# Substitutions in a nanobody against an anti-sigma factor

The target, an anti-sigma factor (possibly a single domain) from an Acidimicrobiia bacterium: MPDAADSEHAVIRLDLPAHPRYVSAARVVAASLGAEAGLSVDELDDLRLGVGELVATLIDGAGPEARLGLAYTTNADAVTVTGAISGSSRHAEPDDLTRRILSAVTDTYELDGGSFSLTKTRGEF

The starting nanobody: EVQLVESGGGLVQPGGSLRLSCAASGSISNALRMAWYRQAPGKGRELVAGIDLIGYTDYADSVKGRFTISRDNAKNTLYLQMNSLRPEDTAVYYCAFKLLPPGRGNTIRYWGQGTLVTVSS

Computed backbone of the complex, before any changes:
């Protein structure tokens, strides 16, 4: 279930067609905000990977009219990305490899019913 | 343990081209992400270009349109084609692979030793 309160406090919101062409945009925005939050080079790569996997999973099987809504929230040492797909009656499930990647590259994530959340936190200096 | 060896650096005039190679000691088909970073004197290490397992690429704004990352799984090699080089591209260039460890845990990153690129007239 997407968190509407997180969406209202977002630094950046994107409304995109649910199409693989736009996965790179979602990743670039996350990395930019992560850099501002002080994430290391390694943490930024993890963030890119996590966002890419979650967005690709949501888009999988979506019809041509489906939309992807993304909201980015930052604080002093973390980035949170939430996403939700609309206009699709199907919601893909991540496979085991995707789950392993997400567990390895995020501090927390949830993916359920066509929505996700993901947080990456800056490690100690 | 994966070993990475960069080659192809050198001295080149502005506007010139270089092709960097990064040879890996094992198959690169399972790397989650492979990337080139650079570090200029007195600066931190910055991403230049990356390519993910499923083929998504990303580039630093300063190199877009001039640099191209590619991989050749049969040769276990990552490439960076650098065109229209500028003095501000002068740096040590490093390749890095990010692997997903067996079982649970954080990803593991391996770095090469670096190859120097100098762009000067």
């Amino acid at each position: 279930m997407p968190d509407a309160a997180d969406s209202e406090h977002a630094v950046i919101r994107l409304d995109l067609p649910a199409h693989p062409r736009y996965v790179s945009a979602a990743r670039v925005v996350a990395a930019s905000l992560g850099a501002e939050a002080g994430l290391s080079v390694d943490e930024l790569d993890d963030l890119r990977l996590g966002v890419g996997e979650l967005v690709a999973t949501l888009i999988d099987g979506a019809g041509p009219e489906a939309r992807l809504g993304l909201a980015y929230t930052t604080n002093a040492d973390a980035v949170t990305v939430t996403g939700a797909i609309s206009g699709s009656s199907r919601h893909a499930e991540p496979d085991d490899l995707t789950r392993r990647i997400l567990s390895a590259v995020t501090d927390t994530y949830e993916l359920d019913g066509g929505s996700f959340s993901l947080t990456k936190t800056r490690g100690e200096f | 343990e994966v070993q990475l060896v960069e080659s192809g650096g050198g001295l080149v005039q502005p506007g010139g081209s270089l092709r960097l190679s990064c040879a890996a000691s094992g198959s690169i088909s399972n790397a989650l992400r492979m990337a080139w970073y650079r570090q200029a004197p007195g600066k931190g290490r910055e991403l230049v270009a990356g390519i993910d397992l499923i083929g998504y690429t990303d580039y630093a704004d300063s190199v877009k349109g001039r640099f191209t990352i590619s991989r050749d799984n049969a040769k276990n090699t990552l490439y960076l084609q650098m065109n229209s080089l500028r003095p501000e591209d002068t740096a040590v260039y490093y390749c890095a692979f990010k692997l997903l460890p067996p079982g649970r845990g954080n990803t593991i990153r391996y770095w090469g030793q670096g190859t120097l690129v100098t762009v000067s007239s």

The site lay on target helices. It included an acidic cluster (Asp42, Asp45, Asp46), basic residues (Arg27, Arg48, Arg100) and nonpolar surface around Val23, Leu49, Ile101 and Ala104. Residues are numbered sequentially along each chain, not by an antibody scheme. All structures and binding effects here are a prediction model's plausible guesses, not measurements.

## Step 1: Arg33→Thr and Leu100→Asp

With Arg33→Thr and Leu100→Asp, predicted binding was sharply reduced. Binder Arg33, in CDR1, had formed a salt bridge with target Asp45, while Leu100, in CDR3, had packed against target Arg100 and Ile101. The variant could not be placed reliably. Losing the charge pair, putting a carboxylate against nonpolar surface, or both could be responsible.

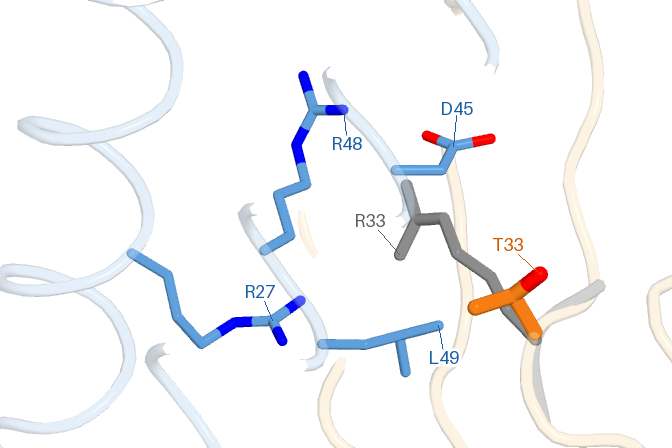
Arg33→Thr overlaid on the earlier pose near target Arg27, Asp45, Arg48 and Leu49, with the old side chain gray, the new one orange and target residues blue. These views use one predicted model apiece and draw its polar contacts as dashes; the text counts only contacts that most of the models share.

## Step 2: Leu100→Gln and Gly105→Trp

Computed binding went far down with Leu100→Gln and Gly105→Trp, and no dependable pose emerged. Glutamine put a polar group where leucine had met target Ile101. Binder Gly105 had only grazed target Ala104, but tryptophan may have crowded the loop.

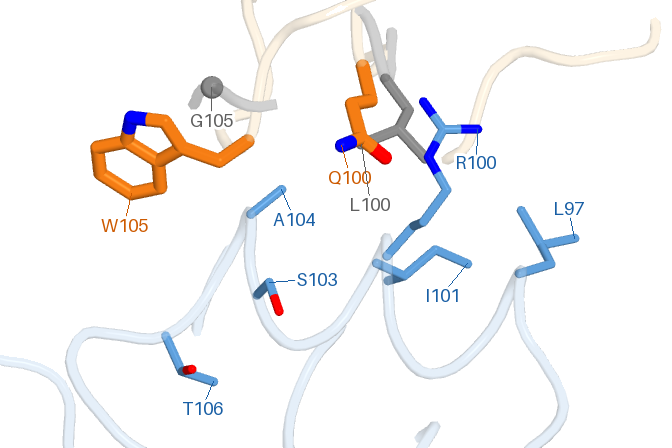
Leu100→Gln and Gly105→Trp overlaid on the earlier pose near target Leu97, Arg100, Ile101 and Ala104.

## Step 3: Leu32→Ile

Leu32→Ile improved predicted binding and became the running best. Both side chains at this CDR1 position packed against target Leu49 and Ile101, so the contacts alone did not explain the gain. Isoleucine branches nearer the backbone and may have fitted this hydrophobic patch more snugly.

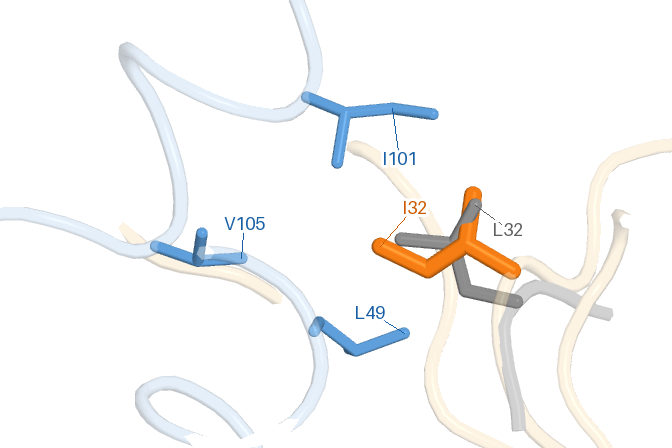
Leu32→Ile beside target Leu49, Ile101 and Val105.

## Step 4: Ile54→Tyr and Leu100→Phe

Ile54→Tyr with Leu100→Phe was computed to be highly unfavorable, leaving the pose uncertain. Binder Ile54, in CDR2, had just brushed target Glu53 and Ala56. Phenylalanine kept position 100 nonpolar, but its ring may have suited target Arg100 and Ile101 poorly. Either enlargement could have been at fault.

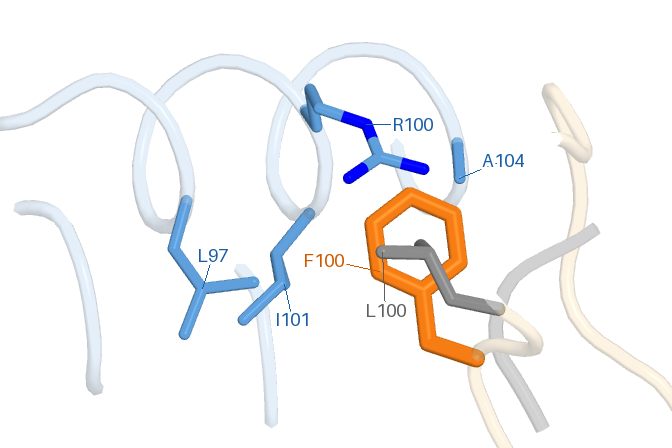
Leu100→Phe near target Leu97, Arg100, Ile101 and Ala104.

## Step 5: Tyr56→Arg

The Tyr56→Arg variant was predicted to bind much more weakly and had no reliable placement. The CDR2 tyrosine had rested against target Val23. Arginine probably covered that nonpolar surface poorly while bringing positive charge near target Arg27.

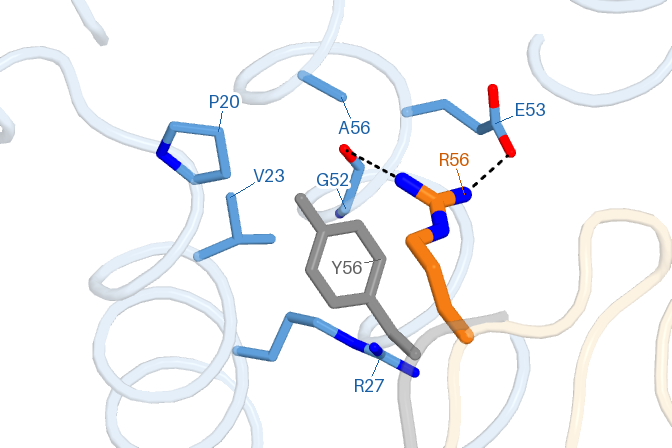
Tyr56→Arg near target Pro20, Val23, Arg27 and Ala56.

## Step 6: Pro102→Tyr

Pro102→Tyr left predicted binding essentially unchanged and was not kept. Both residues only skimmed target Arg100, suggesting that this CDR3 side chain lay at the interface's edge. New packing between binder Trp111 and target Val41 brought no evident benefit.

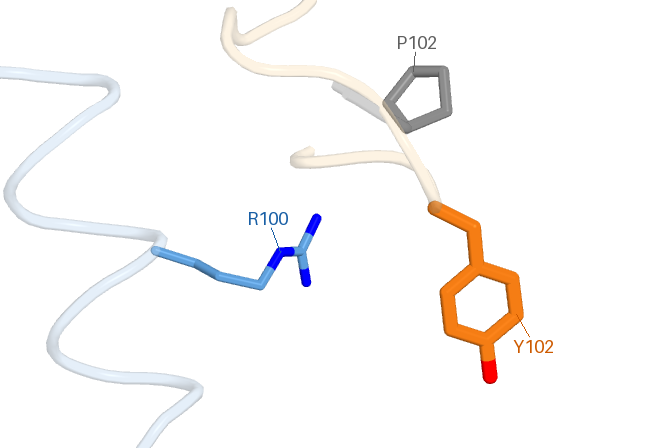
Pro102→Tyr beside target Arg100.

## Step 7: Ile54→Val and Thr107→Ile

Together, Ile54→Val and Thr107→Ile were predicted to stabilize the complex, giving a new running best. Binder Val54 made no consistent target contact. In CDR3, Ile107 packed against target Ala104 as threonine had, perhaps offering a better nonpolar match, though neither substitution was tested alone.

Other contacts shifted too. Binder Leu47 met target Arg48, and the backbone of binder Gly103 hydrogen-bonded to target Arg100. Binder Lys98 traded packing against target Leu49 for a salt bridge with Asp45.

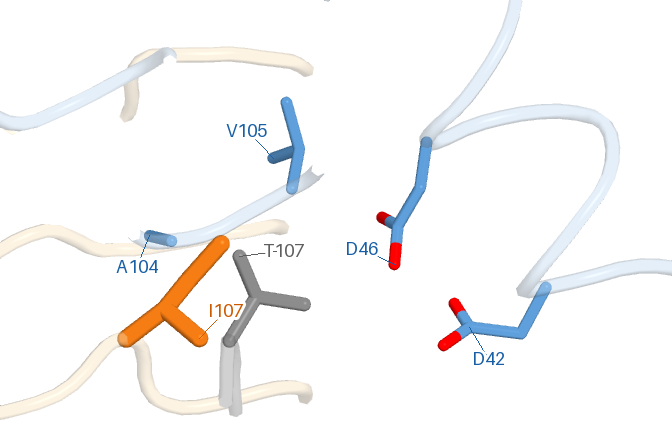
Thr107→Ile near target Asp42, Asp46, Ala104 and Val105.

## Step 8: Tyr56→Trp and Gly103→Glu

Computed binding held about level with Tyr56→Trp and Gly103→Glu, so the running best stood. By now, binder Tyr56 lay against target Val23, Ser24 and Arg27 and hydrogen-bonded to the Ser24 backbone. Tryptophan instead covered target Pro20 and Val23, apparently a fair exchange. Binder Glu103 retained the backbone hydrogen bond to target Arg100 but formed no salt bridge.

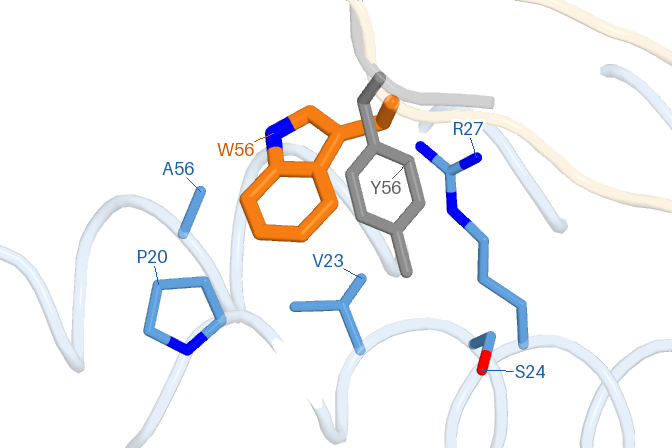
Tyr56→Trp near target Pro20, Val23, Ser24 and Arg27.

## Step 9: Leu100→Phe and Arg109→Lys

Leu100→Phe plus Arg109→Lys greatly reduced predicted binding, with no trustworthy pose. Binder Arg109, in CDR3, had formed salt bridges with target Asp42 and Asp46. Lysine kept the charge but lacked arginine's broad hydrogen-bonding tip. Since Phe100 had also accompanied the drop in step 4, lysine's share was unclear.

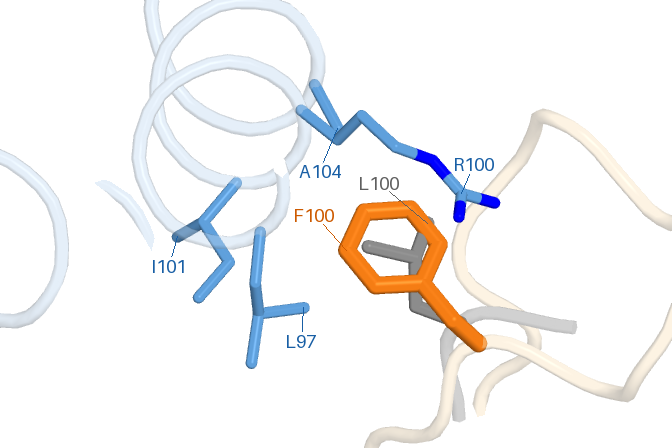
Leu100→Phe near target Leu97, Arg100, Ile101 and Ala104.

## Step 10: Lys98→Asn and Leu100→Glu

Lys98→Asn and Leu100→Glu were predicted to destabilize the complex severely, and its arrangement became uncertain. Binder Lys98, in CDR3, had paired with target Asp42, Asp45 and Asp46, which a short, neutral asparagine could hardly replicate. Any attraction between binder Glu100 and target Arg100 was evidently not enough to compensate.

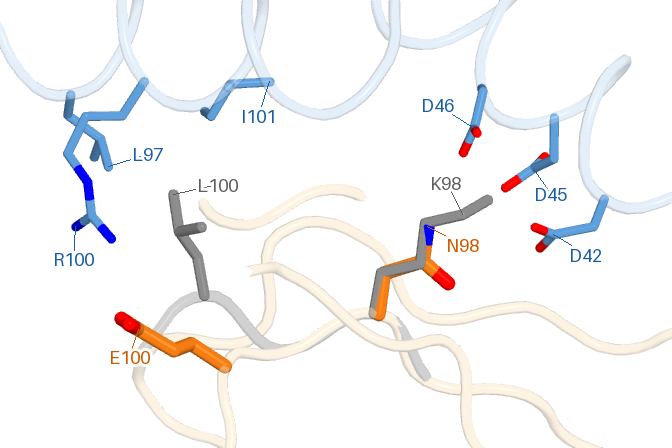
Lys98→Asn and Leu100→Glu overlaid on the earlier pose near target Asp42, Asp45, Asp46, Arg100 and Ile101.

## Step 11: Asp58→Glu and Lys98→Glu

For Asp58→Glu with Lys98→Glu, computed binding fell steeply, and no convincing pose was found. Binder Asp58, in CDR2, had formed a salt bridge with target Arg27, and glutamate preserved that charge. The likelier cause was Glu98, which would face repulsion from the target's acidic cluster, although the pairing left this unproven.

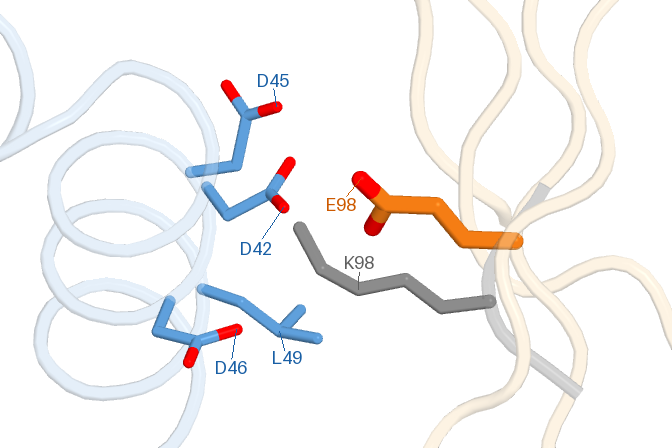
Lys98→Glu near target Asp42, Asp45, Asp46 and Leu49.

## Step 12: Arg33→Trp and Arg109→Met

The nanobody carrying Arg33→Trp and Arg109→Met was predicted to bind far more weakly. Trp33 packed against target Asp45 and Leu49, while Met109 made only glancing contact with Asp42 and Asp45. Both arginines' salt bridges disappeared, as did the one between binder Lys98 and target Asp45. That loss apparently outweighed any relief from removing binder Arg33's charge near target Arg27.

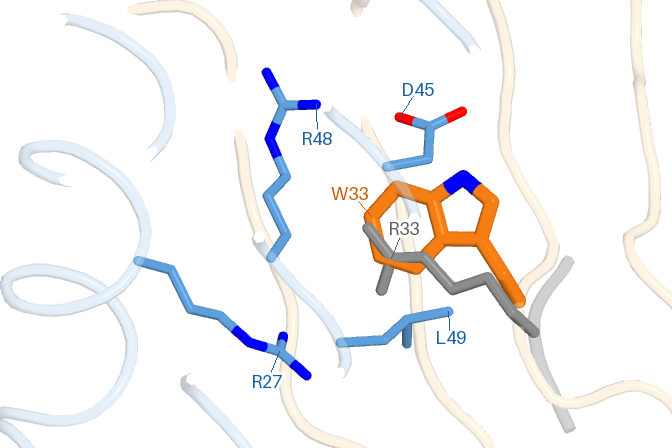
Arg33→Trp near target Arg27, Asp45, Arg48 and Leu49.

## Step 13: Asp58→Pro and Arg104→Gln

Asp58→Pro with Arg104→Gln was computed to be strongly unfavorable and gave no reliable pose. Proline removed a charge partner of target Arg27 and may have distorted the binder's backbone. Binder Arg104 had scarcely reached target Arg100, making position 58 the more plausible cause.

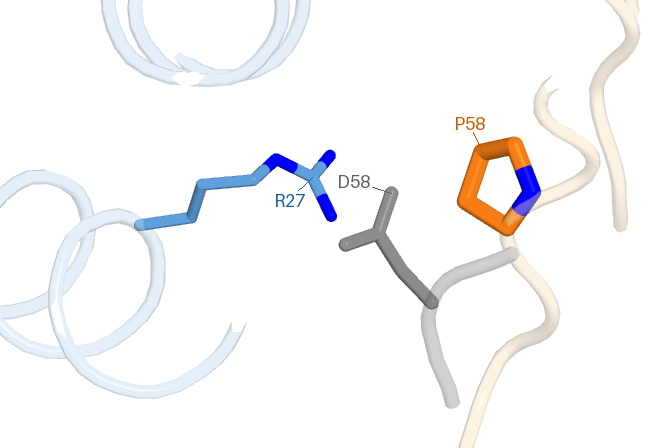
Asp58→Pro beside target Arg27.

## Step 14: Tyr56→Leu and Asp58→Trp

Predicted binding dropped heavily after Tyr56→Leu and Asp58→Trp, and the placement was again doubtful. Leucine lacked the ring that had lain over target Val23, Ser24 and Arg27. Tryptophan could not replace the salt bridge to target Arg27 and added bulk. Their effects could not be separated.

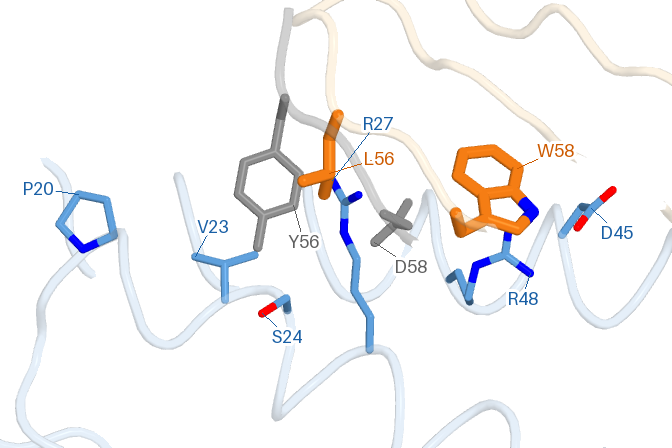
Tyr56→Leu and Asp58→Trp near target Val23, Ser24, Arg27 and Arg48.

## Step 15: Gly103→Ala and Arg109→Tyr

Gly103→Ala and Arg109→Tyr sent computed binding far down. Binder Ala103 kept the backbone hydrogen bond to target Arg100. Tyr109 packed against target Asp42 and Asp46 and hydrogen-bonded to the latter, but could not form salt bridges. Binder Lys98 also lost its bridge to target Asp42, while binder Trp111 gained contact with target Val41. Because position 103 had accepted glutamate in step 8, the missing charge at 109 was the likelier explanation.

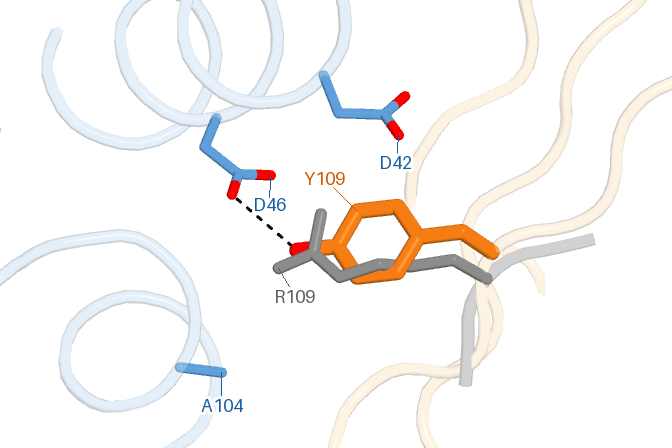
Arg109→Tyr near target Asp42, Asp46 and Ala104.

## Step 16: Val54→Ile and Tyr56→Phe

With Val54→Ile and Tyr56→Phe, the nanobody was predicted to bind more tightly, and both were kept. Position 54 regained its original residue, still without steady target contact. Phe56 gave up the hydrogen bond to target Ser24 and packed against target Pro20, Val23, Arg27 and Ala56. A fully nonpolar ring may have settled better there, though a contribution from binder Ile54 could not be excluded.

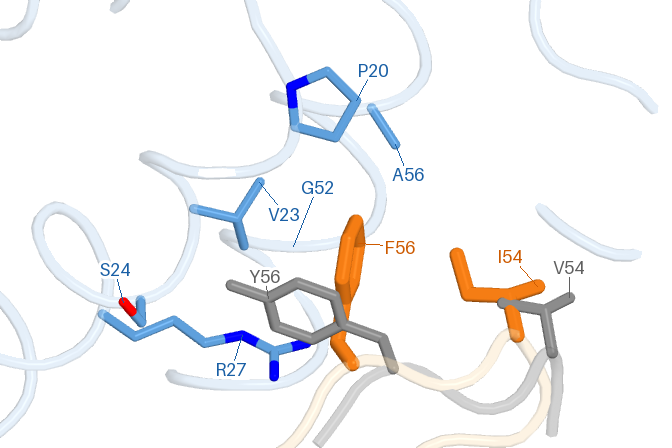
Tyr56→Phe and Val54→Ile near target Pro20, Val23, Ser24, Arg27 and Ala56.

## The best design and what the target favors

The step 16 design was the best overall: EVQLVESGGGLVQPGGSLRLSCAASGSISNAIRMAWYRQAPGKGRELVAGIDLIGFTDYADSVKGRFTISRDNAKNTLYLQMNSLRPEDTAVYYCAFKLLPPGRGNIIRYWGQGTLVTVSS

It differed from the start by Leu32→Ile, Tyr56→Phe and Thr107→Ile. Its predicted binding was greatly improved, and its interface was modelled with confidence.

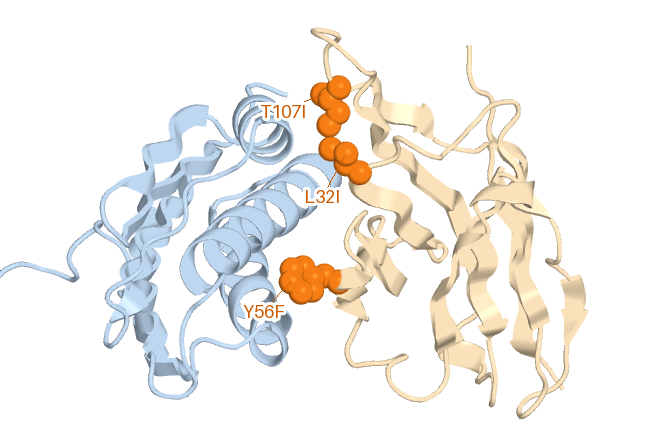
The final complex, with the target pale blue, the binder pale orange and side chains differing from the start as orange spheres.

The predictions favored complementary charges. Binder Arg33, Lys98 and Arg109 engaged the target's Asp42, Asp45 and Asp46, while binder Asp52 and Asp58 paired with target Arg27.

Around these, they favored well-fitted nonpolar side chains: binder Ile32 against target Leu49 and Ile101, binder Leu100 against target Arg100 and Ile101, and binder Ile107 against target Ala104. Binder position 56 appeared to need an aromatic ring over target Val23, with phenylalanine in the best design. The CDR3 backbone also hydrogen-bonded to target Arg100, while the side chains at binder positions 102 and 103 seemed tolerant of change.

The predictions argued against arginine at binder position 56, against removing or reversing the charges at 33, 58, 98 and 109, and against polar, acidic or aromatic replacements for Leu100. Only the first warning came from a lone substitution; the others rested on pairs and are less certain for any one position.